Mutational analysis of a nanobody designed against a Sel1 repeat-containing protein

The target is a Sel1 repeat-containing protein from Pseudomonadota, or possibly one domain of it: MLRRLSFCMLLLAGAVNAAPIDDALRQYDGGQYEVAAKQLAPLAEGGNAVAQERLAVMYFYGRGVPEDEDKALQWARRSADQGNLDAMYFIGNMYVFGDRLPKSVQDPDQEAARWYFEAARKGHADAEYGLGLLFLAGKGVVQDQEEAMRWIRSAADHGHAGARSFLGGPKGAGH

The starting binder is a nanobody (VHH) of 113 residues: DVQLVESGGGLVQPGGSLRLSCAASESLLSLGRMAWYRQGPGEQRELVAVIASELLSNYADSVKGRFTISRDNAKNMVYLLMSNLRPEDTAVYYCNRPRREPWGQGTQVTVSS

Folding the sequences together gives this model.
Amino acid sequence: MLRRLSFCMLLLAGAVNAAPIDDALRQYDGGQYEVAAKQLAPLAEGGNAVAQERLAVMYFYGRGVPEDEDKALQWARRSADQGNLDAMYFIGNMYVFGDRLPKSVQDPDQEAARWYFEAARKGHADAEYGLGLLFLAGKGVVQDQEEAMRWIRSAADHGHAGARSFLGGPKGAGH
Amino acid sequence: DVQLVESGGGLVQPGGSLRLSCAASESLLSLGRMAWYRQGPGEQRELVAVIASELLSNYADSVKGRFTISRDNAKNMVYLLMSNLRPEDTAVYYCNRPRREPWGQGTQVTVSS
Repeated sequence: MLRRLSFCMLLLAGAVNAAPIDDALRQYDGGQYEVAAKQLAPLAEGGNAVAQERLAVMYFYGRGVPEDEDKALQWARRSADQGNLDAMYFIGNMYVFGDRLPKSVQDPDQEAARWYFEAARKGHADAEYGLGLLFLAGKGVVQDQEEAMRWIRSAADHGHAGARSFLGGPKGAGH
Repeated sequence: DVQLVESGGGLVQPGGSLRLSCAASESLLSLGRMAWYRQGPGEQRELVAVIASELLSNYADSVKGRFTISRDNAKNMVYLLMSNLRPEDTAVYYCNRPRREPWGQGTQVTVSS
């Protein structure tokens, strides 16, 4: 009885003080973007990879901070260098959808495919689906329907709703 | 100069749907990536959705699963189908190439009960 009560109190105490990152993410999810940015900035500077990825997203979309693609890429790269798969996927998105890419980048779609692949080979479902769509379109890679379908099926197996919808559509009807 | 004209806004109840349209004065193939932005009262303009091709699109987390961006290259039209609208979606919506100026007049979407 007493040991279980002590364990419960330690868990409650830990939960109350556990993670400034969790509070910052709650502020973000609640739409308090300026507050979230103020909380995420010191965590990102301190090396928190999740904070770095979220701050990058905020700079890319202009949420709680002025839109800044250069800062978005810088924060995303720092997060990805720590192995954050969401950051690798996000960098891929920046190359597909961004406008102010470094002028040294000759083929942004090829860079997107490389970053999607880094996350996808470790099972990141959004990156698997993104990479599959690049193969389907021949953007940044040589067009290859069989390779595309392998990645899309893998994304579906990892729970990607868009990939499951894609596979349940006309593709199975013999196109 | 590229002219981008937004339309289709209006007053809608929570849970309702609207389809926004954006007419471009030039070929969408020539323009490349197209986007919808929104700016709520007292808020910064934010990117809502972006489309690079008929198959390649992405969304802000706040609208993923509810909004669909699409394009009709033959008609030089970009669309935003908004479903399950919430009061927080109330904003002026703008069509543009990502991060480009100038901005058009936009189209007002108001979600109120």

Residues are numbered sequentially along each chain, not by an antibody scheme. All structures and outcomes described here are computational predictions rather than laboratory measurements.

The site on the target combines hydrophobic helix residues, including F60, Y61, V96, F97 and L133, with charged residues such as E69 in a helix and R63, E67, D99 and K139 in loops. In the starting complex, binder R33 in CDR1 and V50, A52, L56 and N58 in CDR2 gather around target F97. The binder's framework meets target F60, Y61 and R63, while its CDR3 arginines, R99 and R100, pair with acidic side chains. Each design is built on, and compared with, the best sequence so far, called the parent sequence.

The CDR2 mutation S53W gives a predicted loss of binding. The serine only grazes target K139, and with tryptophan the binder cannot be placed reliably. The large ring may be hard to accommodate at this edge of the interface.

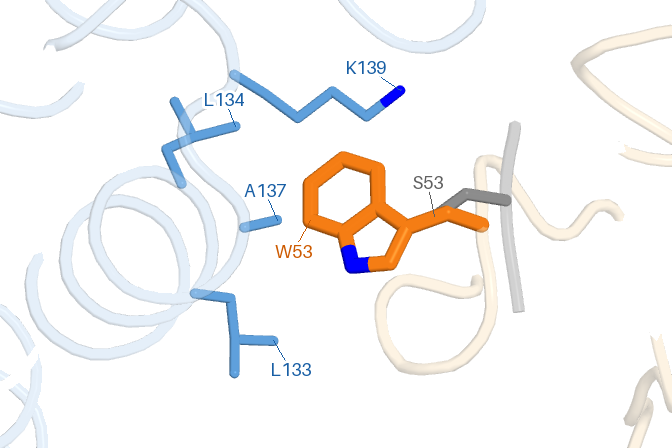
S53W with target L133, L134, A137 and K139; close-ups show the old side chain in gray, the new one in orange and target residues in blue. Throughout, dashed lines are the polar contacts of just the one model drawn; only those that persist from model to model count as bonds in the text.

With A52G, also in CDR2, computed binding goes down sharply. The alanine rests against target F97, whereas the glycine variant has no dependable pose. Removing the methyl group probably costs this packing and may also loosen the loop.

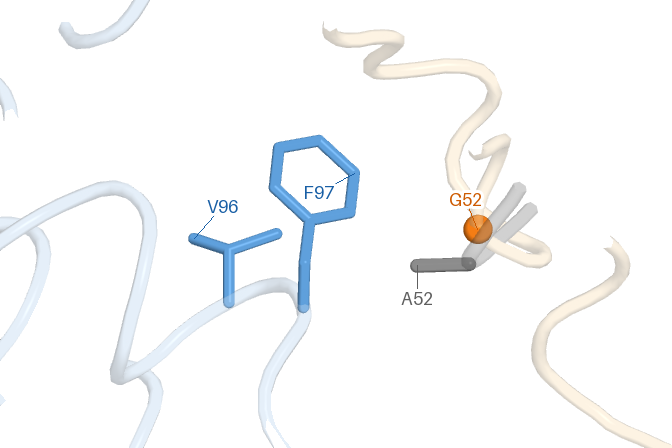
A52G beside target V96 and F97.

Y59M+R100Y brings a predicted loss. Binder Y59 in CDR2 hardly reaches target Y61, while binder R100 forms a salt bridge with target D99. Tyrosine cannot supply that charge, but the variant's placement is uncertain and the two effects cannot be separated.

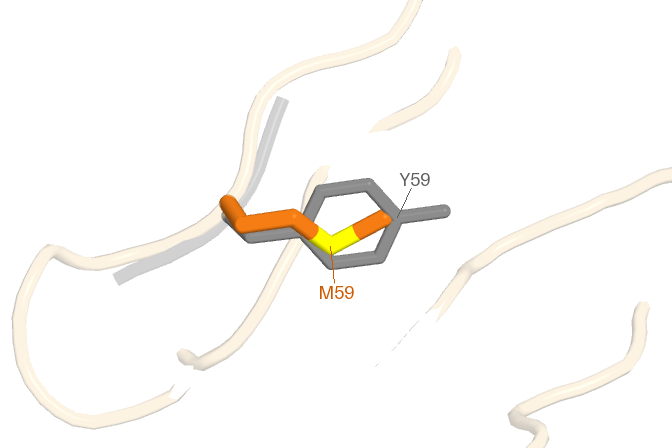
Y59M, with no target residue near enough to be drawn.

N58I+P98A produces a large predicted gain and becomes the parent sequence. Binder N58 lies against target F97, and I58 reaches both F97 and F60, plausibly because a branched hydrocarbon suits these aromatic rings better than an amide. In CDR3, P98 only brushes target F97 and D99, whereas A98 packs against D99. Binder R33 gains a hydrogen bond to the target F97 backbone and the backbone of binder R99 gains one to target D99, although binder R100 loses its salt bridge. The credit belongs to the pair.

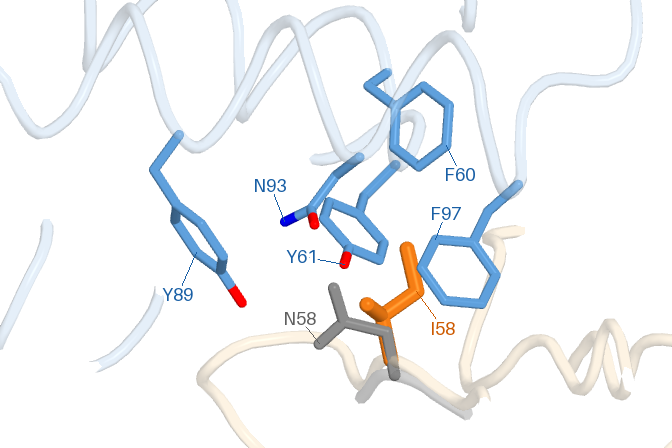
N58I among target F60, Y61, Y89, N93 and F97.

Computed binding goes down with L55R. This CDR2 leucine lightly touches target L133 and L136, while the arginine lies against target F166. Elsewhere, binder R33 loses its salt bridge to target D99, and binder R100 approaches the target's own R100. Repulsion between these arginines may contribute to the loss.

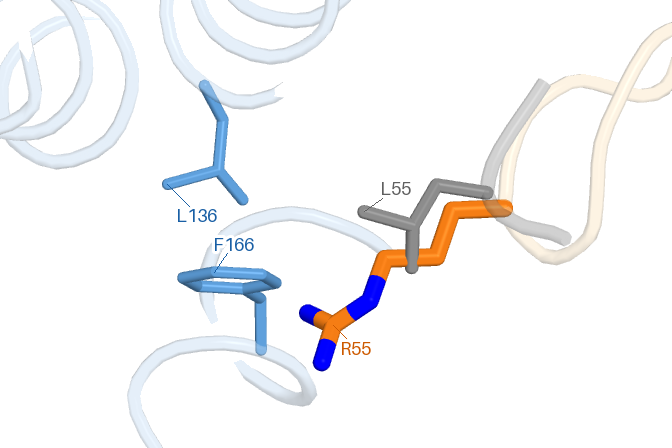
L55R with target L136 and F166.

S57I+I58Y results in a large predicted loss. Binder position 57 remains at the margin of target F97, but Y58 exchanges the isoleucine's contact with target F60 for one with Y61, while keeping F97. The binder shifts, and despite some new contacts its framework loses the E46 salt bridge to target R63 and the Q44 packing against target P66. The tyrosine may be too bulky for the previous arrangement.

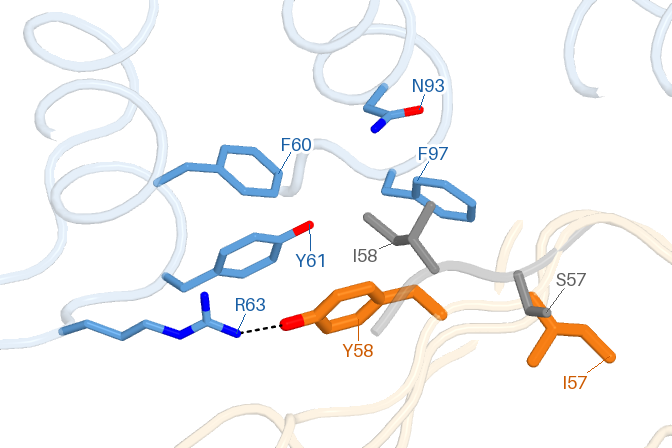
S57I+I58Y with target F60, Y61, R63, N93 and F97.

For R33W+V50W, computed binding drops steeply. In the parent sequence both residues contact target F97, and binder R33 also bonds to its backbone and pairs with target D99. No reliable complex emerges for the variant, suggesting that two tryptophans overcrowd this region.

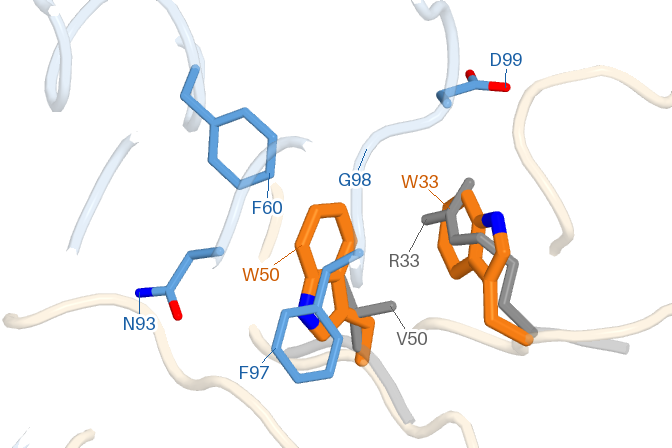
R33W+V50W laid onto the parent sequence's pose, with target F60, N93, F97, G98 and D99.

S57T leaves computed binding essentially unchanged and is not carried forward. Serine and threonine both only skim target F97, so a conservative exchange here probably matters little. A new contact between binder L55 and target L133 brings no evident benefit.

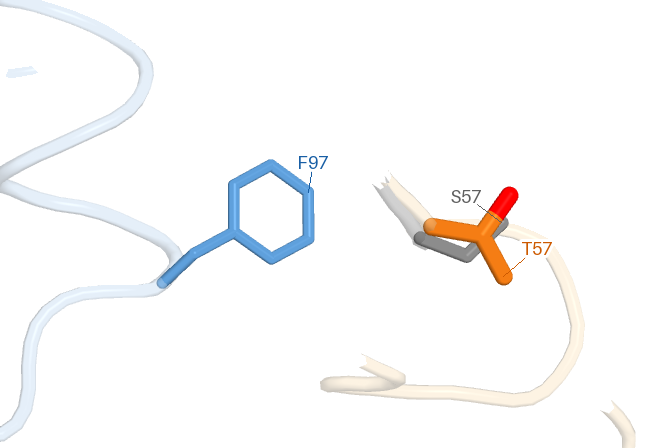
S57T next to target F97.

A large predicted loss follows from I58Y+R99A. The mutations replace the isoleucine lying against target F60 and F97 and the CDR3 arginine that forms a salt bridge with target E67. The variant has no trustworthy pose, and either the added bulk or the missing charge could be responsible.

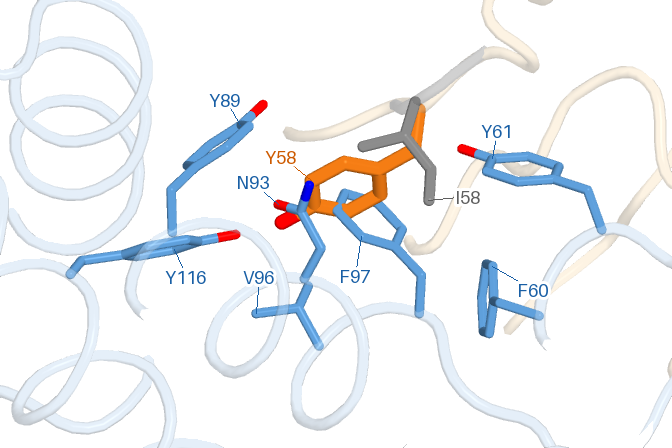
I58Y laid onto the parent sequence's pose, with target residues including F60, Y61, N93 and F97.

With R33K, computed binding goes up, and the mutation joins the parent sequence. The arginine hydrogen-bonds to the backbone of target F97 and pairs with target D99. The lysine still packs against F97, but bonds to the backbone of target G98 and gives up the salt bridge. The backbone bond from binder R99 to target D99 also disappears. The contacts alone do not explain the gain, although a slimmer cation may fit better beside this target loop.

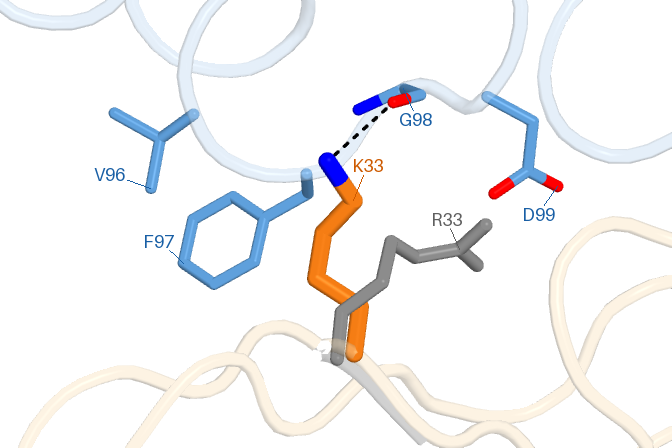
R33K with target V96, F97, G98 and D99.

I58D+A98P causes a large predicted loss. Binder D58 keeps contact with target F97 and hydrogen-bonds to Y61 and N93, but no longer packs against F60. The restored proline has only a glancing contact with target D99, where alanine packs. The new hydrogen bonds may not repay the cost of stripping water from a carboxylate among aromatic rings, though the proline could also contribute.

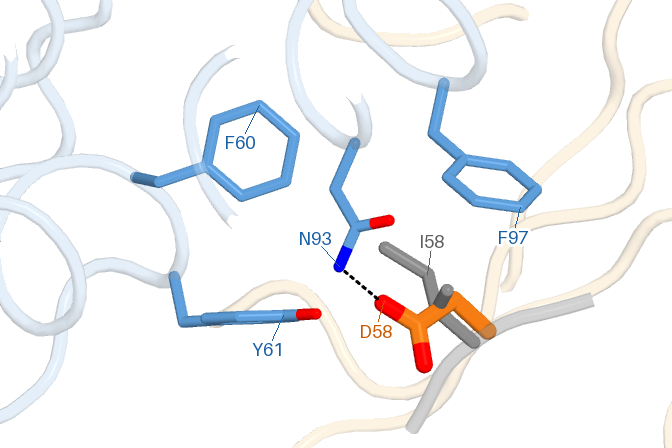
I58D among target F60, Y61, N93 and F97.

S57Y+Y59R yields a predicted gain, and both CDR2 mutations are retained. Their own contacts are unchanged: position 57 still grazes target F97, and position 59 keeps a backbone hydrogen bond to target Y61. Nearby, binder L55 leaves target L136 for L133 and F166, and binder L56 adds target V96. The pair may therefore act indirectly, by adjusting how CDR2 sits on the hydrophobic surface.

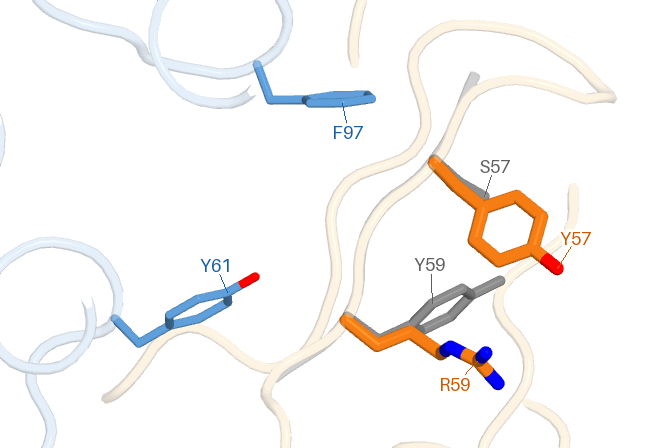
S57Y+Y59R with target Y61 and F97.

Computed binding falls markedly with E54W+R99Y. Binder E54 in CDR2 has no persistent target contact, whereas R99 now bonds to the backbone of target F60 and forms salt bridges with target E67, E69 and D99. The variant cannot be positioned with confidence. Losing the cation within this acidic cluster is a likely cause, though it is not tested alone.

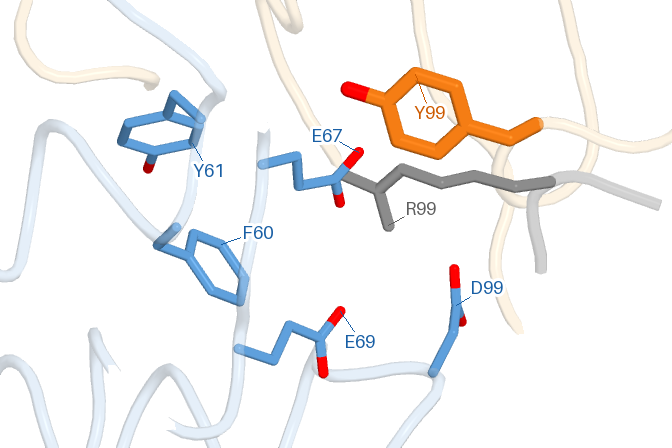
R99Y with target F60, Y61, E67, E69 and D99.

A52T+E54L gives a large predicted loss. Threonine keeps the alanine's contact with target F97, and L54 reaches target K139, which the glutamate does not. However, binder L55 leaves target L133 and F166, and binder E46 loses its salt bridge to target R63. One reading is that the branched threonine needs more room than alanine and displaces the binder.

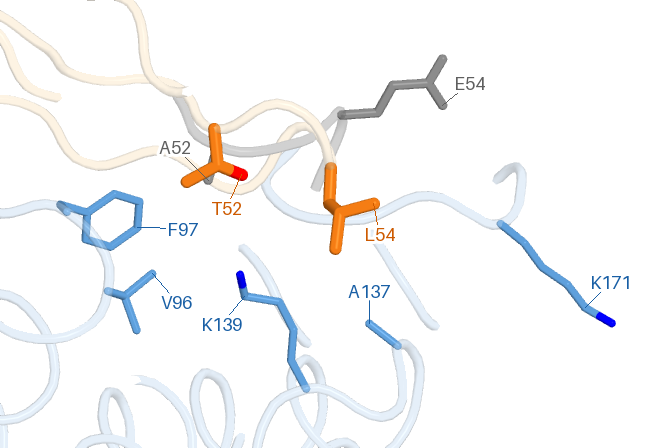
A52T+E54L with target V96, F97, A137, K139 and K171.

With E54D+Y57I, computed binding goes down. Neither acid at position 54 holds a steady contact, and position 57 remains peripheral to target F97. The effect appears indirect, since binder L56 loses target V96 and binder R99 loses its salt bridges to target E69 and D99.

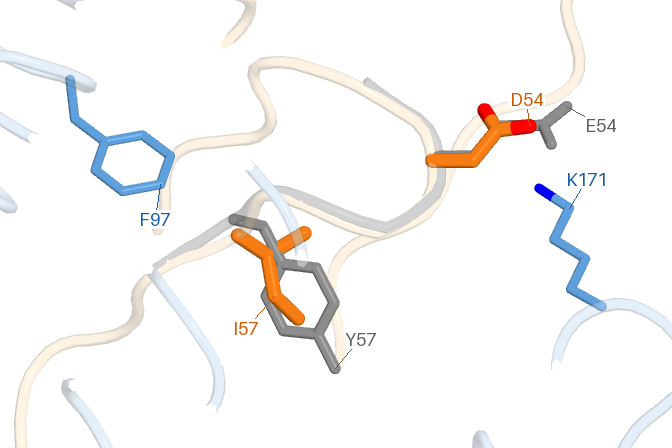
E54D+Y57I with target F97 and K171.

The predicted loss from V50A+A98F is large. Binder A50 still touches target F97, and F98 packs against target F60 and F97 instead of D99. Meanwhile, binder L47 loses its backbone hydrogen bond with target Y61, and binder L56 comes away from target F97 and K139. The new ring may be gaining its contacts at the expense of established ones.

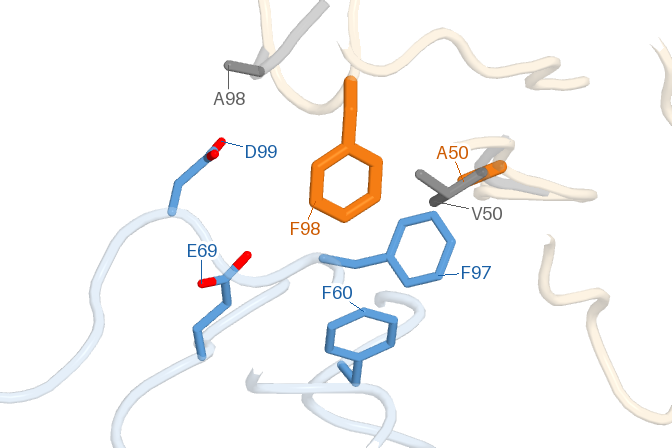
V50A+A98F with target F60, E69, F97 and D99.

K33M+L56Y sends computed binding far down. Methionine cannot reproduce the lysine's side-chain hydrogen bond to target G98, and tyrosine may be too large for the leucine's place among target V96, F97, L133 and K139. With no reliable pose for the variant, both explanations remain tentative.

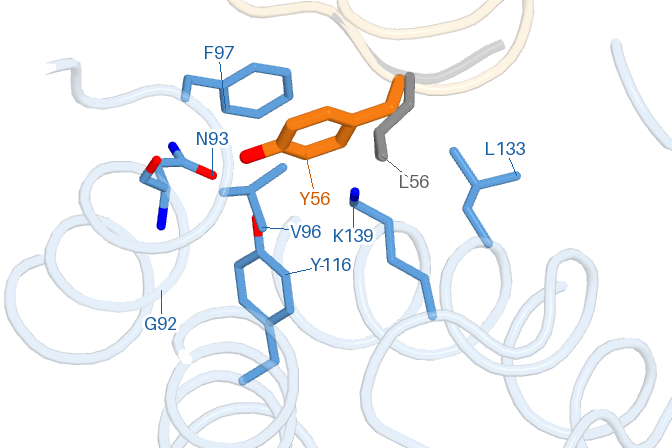
L56Y laid onto the parent sequence's pose, with target residues including V96, F97, L133 and K139.

L56P+I58R leads to a large predicted loss. Both original side chains lie against target F97, with I58 also meeting target F60 and N93, and the variant's position is unresolved. Proline may distort CDR2, while arginine brings a long, charged side chain to a largely aromatic surface.

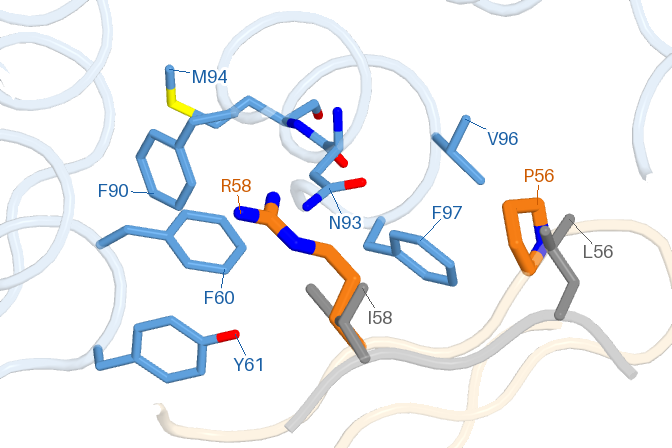
L56P+I58R laid onto the parent sequence's pose, with target residues including F60, Y61, N93, V96 and F97.

The best design overall is R33K+S57Y+N58I+Y59R+P98A, which has a confidently modelled interface and a large predicted gain over the start.

Its sequence is: DVQLVESGGGLVQPGGSLRLSCAASESLLSLGKMAWYRQGPGEQRELVAVIASELLYIRADSVKGRFTISRDNAKNMVYLLMSNLRPEDTAVYYCNRARREPWGQGTQVTVSS

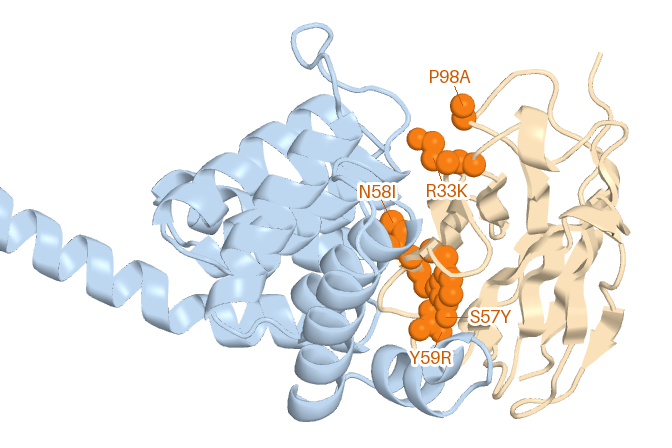
The whole final complex, with the target in pale blue, the binder in pale orange and side chains that differ from the start as orange spheres.

Taken together, the predictions favor a binder that surrounds target F97 with small or medium hydrophobic side chains: V50, A52, L56 and I58. Binder I58 extends this packing to target F60, and L55 and L56 extend it to target L133. Alanine is preferred to glycine at position 52, while the support for I58 and a small residue at 98 comes only from paired mutations. Binder Y57 and R59 are likewise favored as a pair, apparently through their neighbors.

Around this core, the predictions favor lysine over arginine at binder position 33, bonding to the target G98 backbone, and arginine at 99, facing target E67, E69 and D99. The framework also carries part of the interface: binder L47 lies against target F60 and Y61, binder E46 and D61 pair with target R63, and binder K64 pairs with target D126.

The predictions disfavor tryptophan at binder position 53 and arginine at 55. They also disfavor combinations that crowd target F97 with aromatic rings at binder positions 33, 50, 56, 58 or 98, put a charge at 58, or remove the positive charge from 33 or 99. In these models, the target is best served by closely fitting aliphatic side chains on its aromatic surface, with complementary charges around them.